Side-chain changes in a nanobody designed against a Bacteriovorax response regulatory domain

The target was a response regulatory domain-containing protein from an unclassified Bacteriovorax.

Target sequence: MTGKYKFLLVDDEPDIREIYEIFLSNILGKDFKFHFFLNGEECMKFMQNNCTPEDKVFVITDINMPVMDGFTLLKNLKESFQKVEVALCSAYDTNDYKCKGRDLGAIEFLPKPVDFERVASMIEERISS

Starting nanobody, numbered sequentially like the target rather than by an antibody scheme: QVQLQESGGGLVQAGGSLRLSCKASGILVSLAIMTWYRQAPGKERELVALIDESGITATVDSVKGRFTISRDNVQNTVYLEMNNLKPEDTAVYYCNALRQVAKASYWGQGTQVTVSS

Structure prediction before any mutation:
Amino acid sequence: MTGKYKFLLVDDEPDIREIYEIFLSNILGKDFKFHFFLNGEECMKFMQNNCTPEDKVFVITDINMPVMDGFTLLKNLKESFQKVEVALCSAYDTNDYKCKGRDLGAIEFLPKPVDFERVASMIEERISS
Amino acid sequence: QVQLQESGGGLVQAGGSLRLSCKASGILVSLAIMTWYRQAPGKERELVALIDESGITATVDSVKGRFTISRDNVQNTVYLEMNNLKPEDTAVYYCNALRQVAKASYWGQGTQVTVSS
Repeated sequence: MTGKYKFLLVDDEPDIREIYEIFLSNILGKDFKFHFFLNGEECMKFMQNNCTPEDKVFVITDINMPVMDGFTLLKNLKESFQKVEVALCSAYDTNDYKCKGRDLGAIEFLPKPVDFERVASMIEERISS
Repeated sequence: QVQLQESGGGLVQAGGSLRLSCKASGILVSLAIMTWYRQAPGKERELVALIDESGITATVDSVKGRFTISRDNVQNTVYLEMNNLKPEDTAVYYCNALRQVAKASYWGQGTQVTVSS
């Protein structure tokens, strides 16, 4: 195995960063680390500068974001990093959004408000494997 | 119009207890992540405890086991029960409401907590 999973969270709401930190550290432990980005472009820059296509990366991204939305981020990630797993998160839980995400290669669709226990569970599965 | 009004602060001796309240209007506390922050003189504001829309709570390590956040949806109020208070808990405590769907955040004016040794 070339490395452990990297966990990337993308949401244009700055306050959600600290909320993720507290919930995930309470559930997964104080030493758990993730990377947080305010938009898809910053997430792509991180991937391009710090990851190879062989790296195990799990991304949870909001869909509706400025600069680069979650669908565009998902498309770009799958084109360049075939092993990346992407879960989409949205307040708009429509079948059209779910189908579009699936067609672009998302592994999961998470409705807002964010279920932090479910997010932690998805992360824990990947840490354990 | 969203308003958050904190109350319950004051002066207390180390080892004592206080209960802070955050009364909300213009927003339902059950539809937001409700968070208590604090800011000590000369320090950055820090998250203390939160309760999400489903009622799931989390606290920072420094207050774990001493502080408890809770919510009363009928009174539209969030509480922070603070036990075994220490001088380092001295700060202005702020209530925050984050509406994830609307991507909007609202702050109260704060309530002073002072813990004397």

All structures and binding effects described here were computed, and none were measured.

In the first round, L50R in the nanobody's CDR2 was computed to be strongly unfavorable. L50 had rested against I19 and F23, hydrophobic residues in a helical part of the target, whereas the arginine variant could not be placed reliably. Burying a charged group against this nonpolar surface was probably costly. The starting sequence remained the working design.

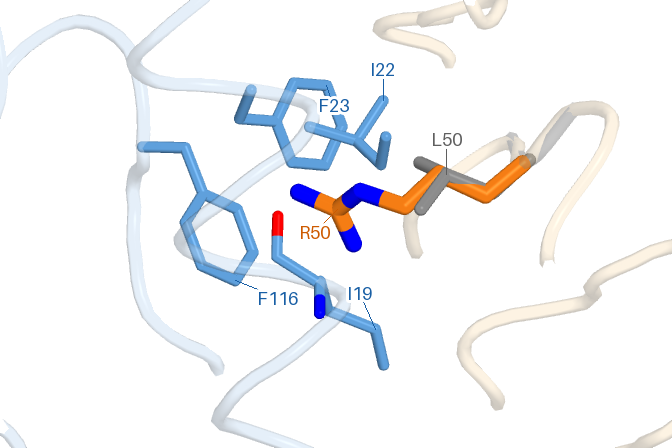
L50R laid onto the earlier design's pose near target I19, I22, F23 and F116, with the old side chain in gray, the new one in orange and target residues in blue. These views use one predicted model apiece and draw its polar contacts as dashes; the text goes by what most predictions agree on, which may be fewer bonds.

T59I, also in CDR2, was predicted to be neutral and was not kept. T59 had formed a hydrogen bond to target N26 through its backbone, while I59 only grazed target I22 and N26. Neither that bond nor the identity of this side chain appeared to matter much.

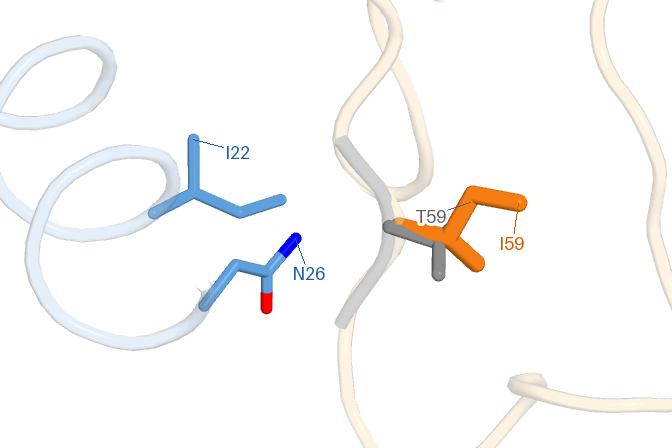
T59I with target I22 and N26.

The CDR2 change E53W ranked far lower than the working design. E53 had lain against P113 in a target loop, and with tryptophan the modelled binding arrangement became uncertain. The rigid indole may have fitted poorly where a flexible chain had sufficed, although no dependable contacts were available to show this. Glutamate was retained.

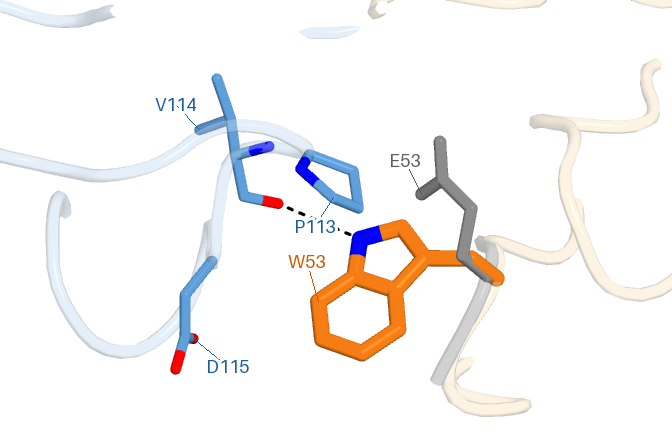
E53W with target P113, V114 and D115.

In CDR1, I33Y was disfavored by the calculation. The isoleucine had contacted target I19 and F116, but the tyrosine variant had no well-defined position on the target. A longer aromatic side chain with a polar tip plausibly suited this hydrophobic site less well than a compact aliphatic one, and the change was dropped.

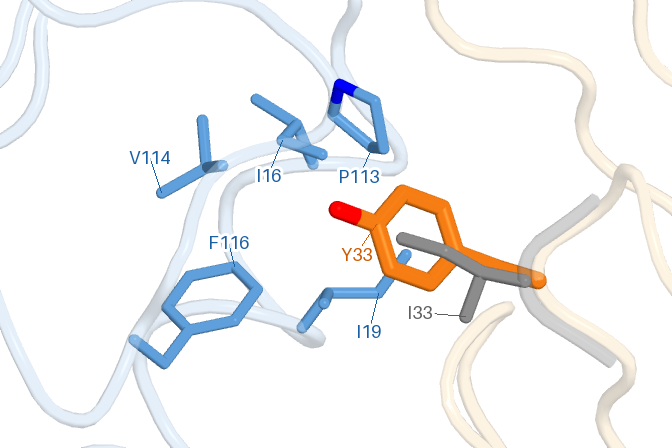
I33Y with target I16, I19, P113, V114 and F116.

The ranking was essentially unchanged by T57V in CDR2. Threonine and valine have similar shapes, and each made only marginal contact with target F23. Exchanging a hydroxyl for a methyl group apparently mattered little so far from the main contacts. The working design kept T57.

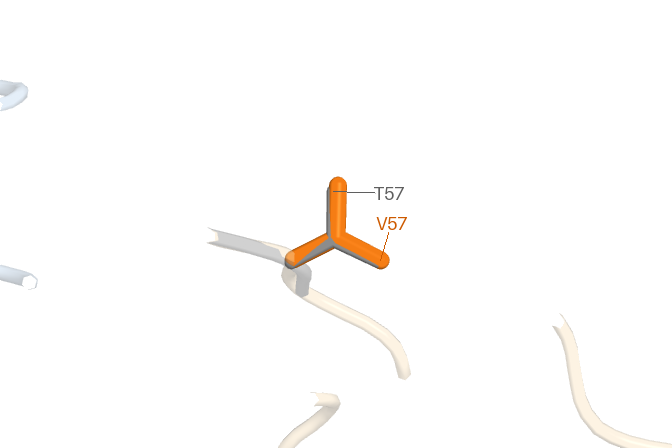
T57V, with no target residue close enough to be drawn.

D52E in CDR2 was likewise expected to leave affinity about the same. Both acidic side chains sat against target F23, so the extra methylene preserved the contact and the charge without adding a partner. The change was not adopted.

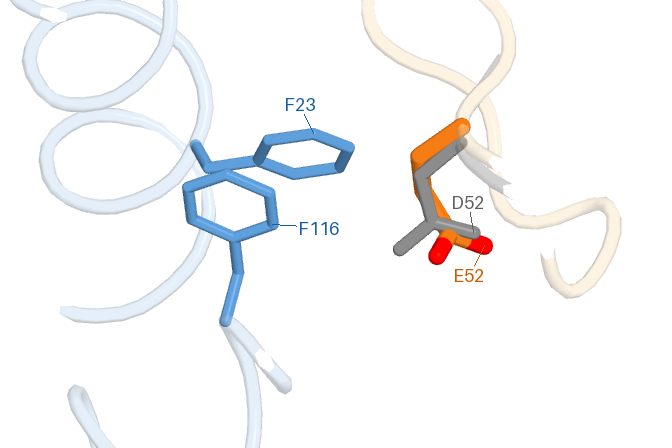
D52E with target F23 and F116.

E53D was predicted to be deleterious and was discarded. Aspartate still touched target P113 and carried the same charge, so the contacts alone did not explain the result. Together with the tryptophan variant, it suggested that the length and flexibility of glutamate suited this position better than either a shorter chain or a bulky ring.

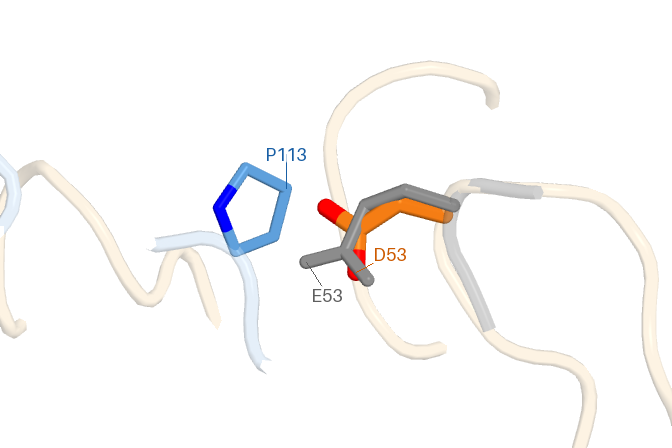
E53D with target P113.

I33N was expected to reduce affinity sharply. It put a polar amide where isoleucine had met target I19 and F116, and the resulting complex could not be modelled with confidence. Both replacements at this position had introduced a polar group and altered the shape, which pointed to a need for a closely fitting nonpolar residue. I33 stayed.

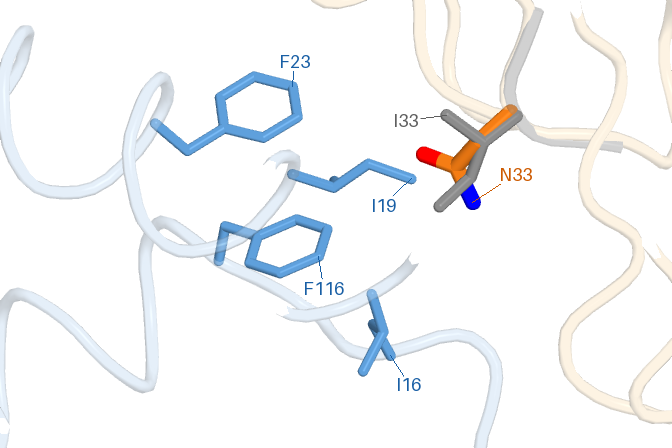
I33N with target I16, I19, F23 and F116.

A58L in CDR2 ranked higher and was carried into the working design. Alanine had contacted target I22 and F23, and leucine kept both while also reaching N26, probably covering the helical surface more completely. Elsewhere, nanobody L98 gained contacts with target D15 and I16, and nanobody S105 came to rest against D15, while nanobody V60 lost target I22. Some of the predicted benefit may therefore have come from a small adjustment of the whole interface.

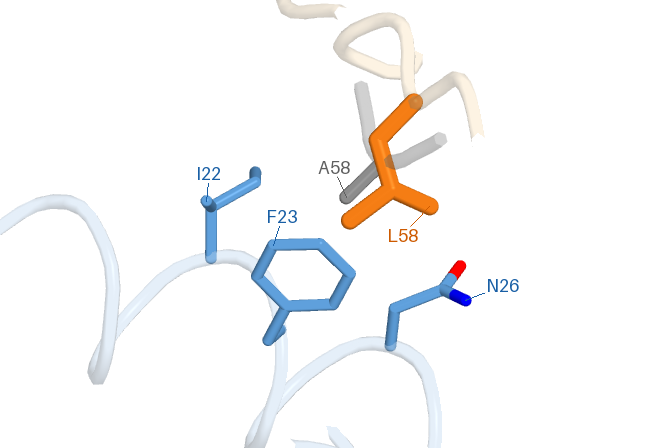
A58L with target I22, F23 and N26.

Against this new working design, L98F in CDR3 was strongly disfavored. L98 had lain among target E13, D15, I16 and I19, and phenylalanine kept all of these except I16. Nanobody L50 also lost target I19, and S105 no longer rested against D15, although nanobody I56 gained target E117. The flat ring seemed to fit less well than the branched leucine and to disturb other contacts, so L98 was kept.

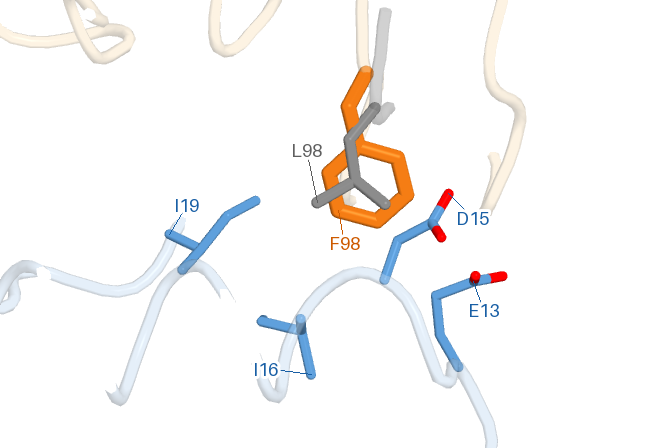
L98F with target E13, D15, I16 and I19.

The calculation placed V101W, another CDR3 change, far below the working design. Valine had touched target A91, whereas tryptophan also reached K112 and P113 and formed a hydrogen bond to the K112 backbone. These added contacts did not account for the drop, which may have reflected strain from fitting a large ring against the target loops. The change was rejected.

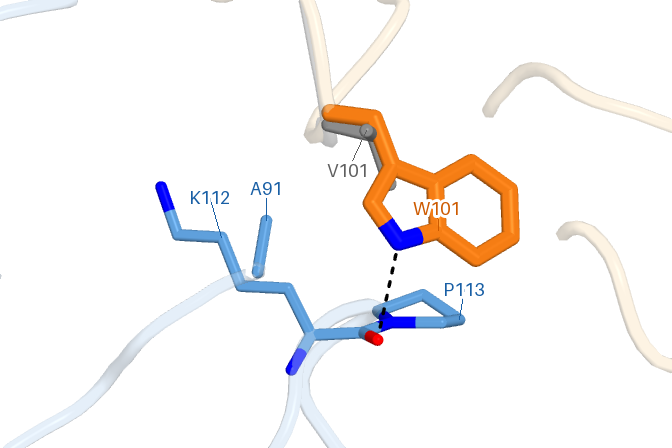
V101W with target A91, K112 and P113.

L98R was computed to be highly unfavorable and was also set aside. Arginine formed salt bridges with target E13 and D15 but gave up the leucine's hydrophobic contacts with I16 and I19. Nanobody S105 lost its hydrogen bond and other contact with D15, and nanobody L47 lost target I22, while nanobody K103 gained a contact with E13. The charge pairs apparently could not compensate. Both replacements of L98 had lost target I16, suggesting that this nonpolar contact was valuable.

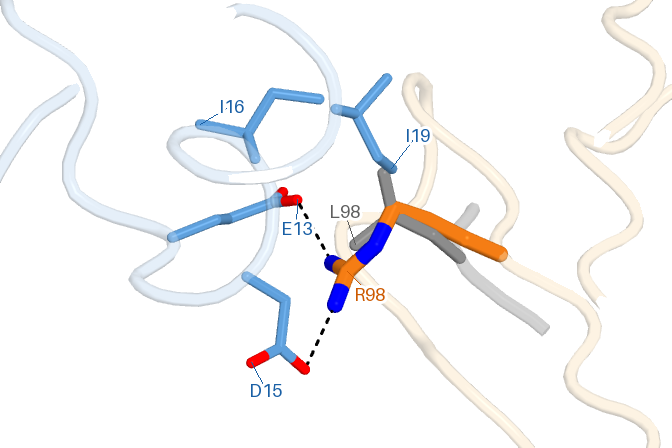
L98R with target E13, D15, I16 and I19.

A large predicted loss of affinity followed from L58F. Phenylalanine retained target I22 and N26 but not F23, and nanobody L50 lost target I19, although framework Y37 gained a hydrogen bond to target E18. The alanine, leucine and phenylalanine series suggested an optimum in size and shape, with leucine filling the site and the ring displacing the nanobody from part of the hydrophobic patch. L58 remained.

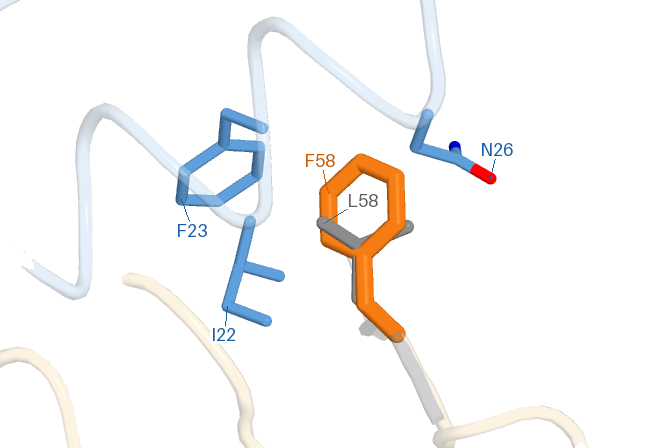
L58F with target I22, F23 and N26.

S105T in CDR3 ranked lower than the working design and was not taken forward. Serine had both hydrogen-bonded to target D15 and fitted closely against it. Threonine kept the bond and added one to target E13 but lost the close fit, possibly because its methyl group altered the approach to D15.

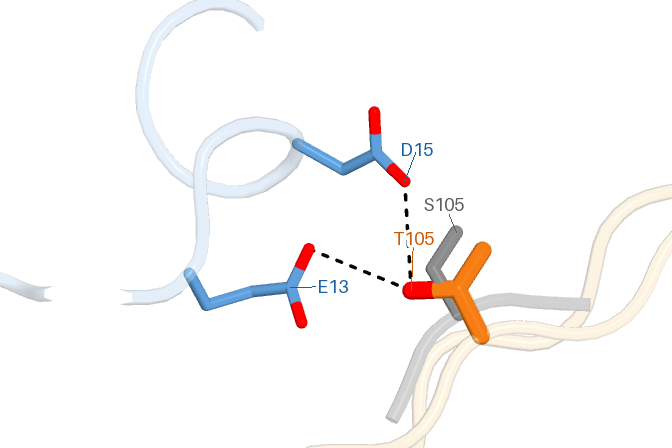
S105T with target E13 and D15.

D52S was expected to reduce affinity, so aspartate was retained. The shorter serine only brushed target F23, which both aspartate and glutamate had contacted fully. Reaching this ring seemed to matter, although the loss of negative charge could also have contributed.

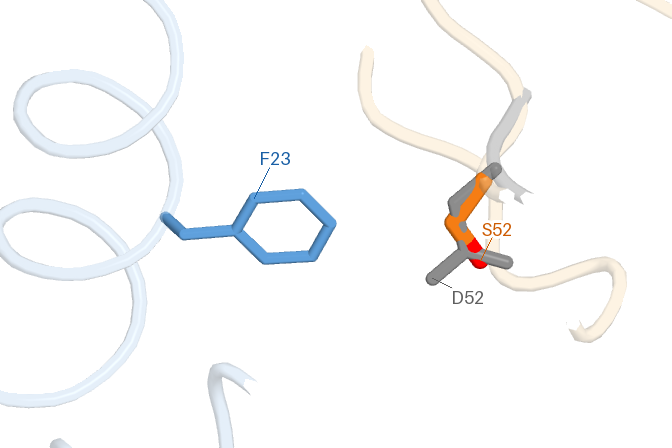
D52S with target F23.

A104G in CDR3 was predicted to be strongly beneficial and joined A58L in the working design. Alanine and glycine each made only glancing contact with target E13, and the sole new contact was between nanobody V101 and target K112. The contacts thus explained little of so large an effect. Glycine permits backbone angles that are difficult for alanine, and it may have let CDR3 settle more comfortably against the target.

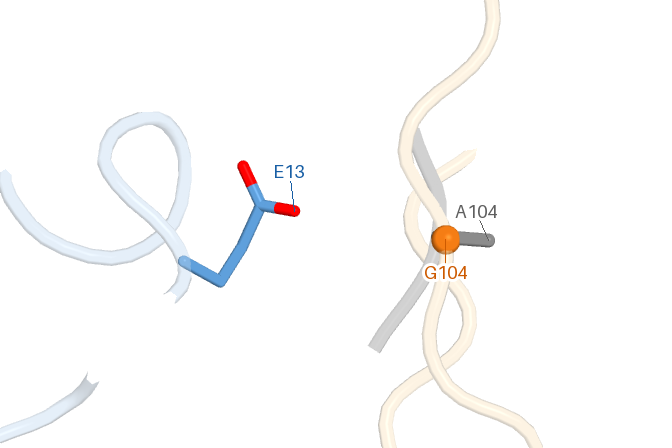
A104G with target E13.

On this background, K103R in CDR3 ranked about level and was not adopted. Lysine had formed salt bridges with target D12 and D62 and a hydrogen bond to the backbone of target N64. Arginine kept the salt bridges, lacked the hydrogen bond and lay near the like charge of target K112. Pairing a positive charge with the aspartates appeared to be the main role of this position, and either residue could fill it.

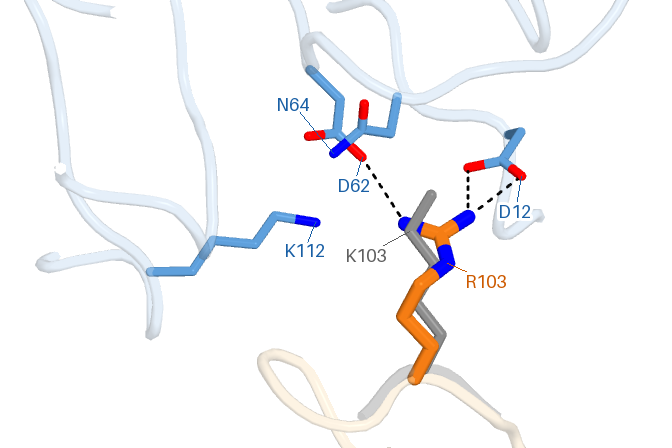
K103R with target D12, D62, N64 and K112.

L50F was computed to be neutral, and leucine stayed. Phenylalanine preserved the contacts with target I19 and F23, although nanobody D52 lost its own contact with F23. Set beside the arginine result, this suggested that position 50 needed hydrophobic character but had some latitude in size.

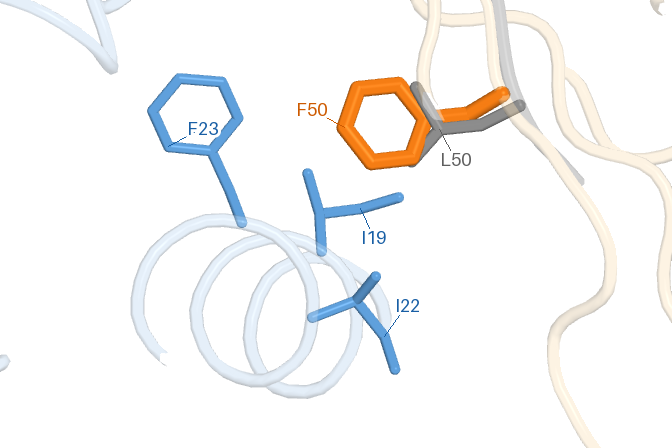
L50F with target I19, I22 and F23.

The best design overall carried A58L and A104G. It ranked far higher than the starting nanobody, and its interface was predicted with confidence.

Final sequence: QVQLQESGGGLVQAGGSLRLSCKASGILVSLAIMTWYRQAPGKERELVALIDESGITLTVDSVKGRFTISRDNVQNTVYLEMNNLKPEDTAVYYCNALRQVAKGSYWGQGTQVTVSS

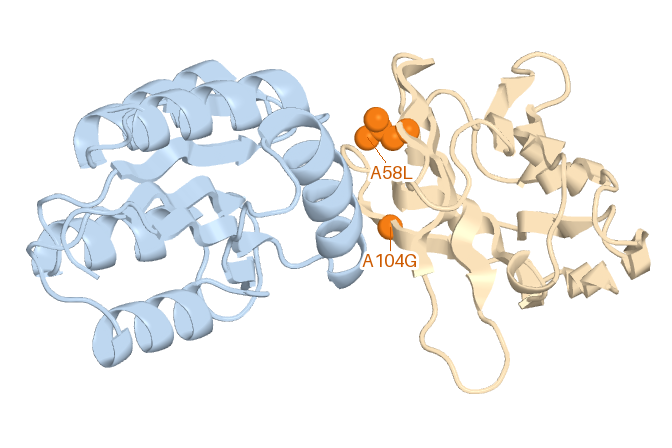
The whole final complex, with the target in pale blue, the nanobody in pale orange and the side chains that differ from the start as orange spheres.

Taken together, the predictions favored well-fitted nonpolar side chains over the target's helical patch of I16, I19, I22, F23 and F116. In the nanobody, this meant isoleucine at 33, leucine or phenylalanine at 50, and leucine at 58 and 98, with framework L47 also covering target I22. At the margins, the calculation preferred aspartate or glutamate at 52 against target F23 and glutamate at 53 against target P113, while positions 57 and 59 tolerated the changes tried.

Toward the target's acidic residues and loops, the predictions favored a CDR3 with a compact valine at 101, lysine or arginine at 103 for target D12 and D62, glycine at 104, and serine at 105 for target D15. The final model also included hydrogen bonds from nanobody Q100 to the target V114 backbone and from nanobody W107 to target D15, and salt bridges from nanobody R45 and D61 to target E18 and K30, respectively. Those nanobody positions were never varied.

The calculation disfavored aromatic rings at 33, 53, 58, 98 and 101, polar or charged replacements at 33, 50 and 98, shorter side chains at 52 and 53, and threonine at 105. Extra hydrogen bonds or salt bridges did not by themselves raise predicted affinity, and the predictions favored preserving the close nonpolar fit over adding them.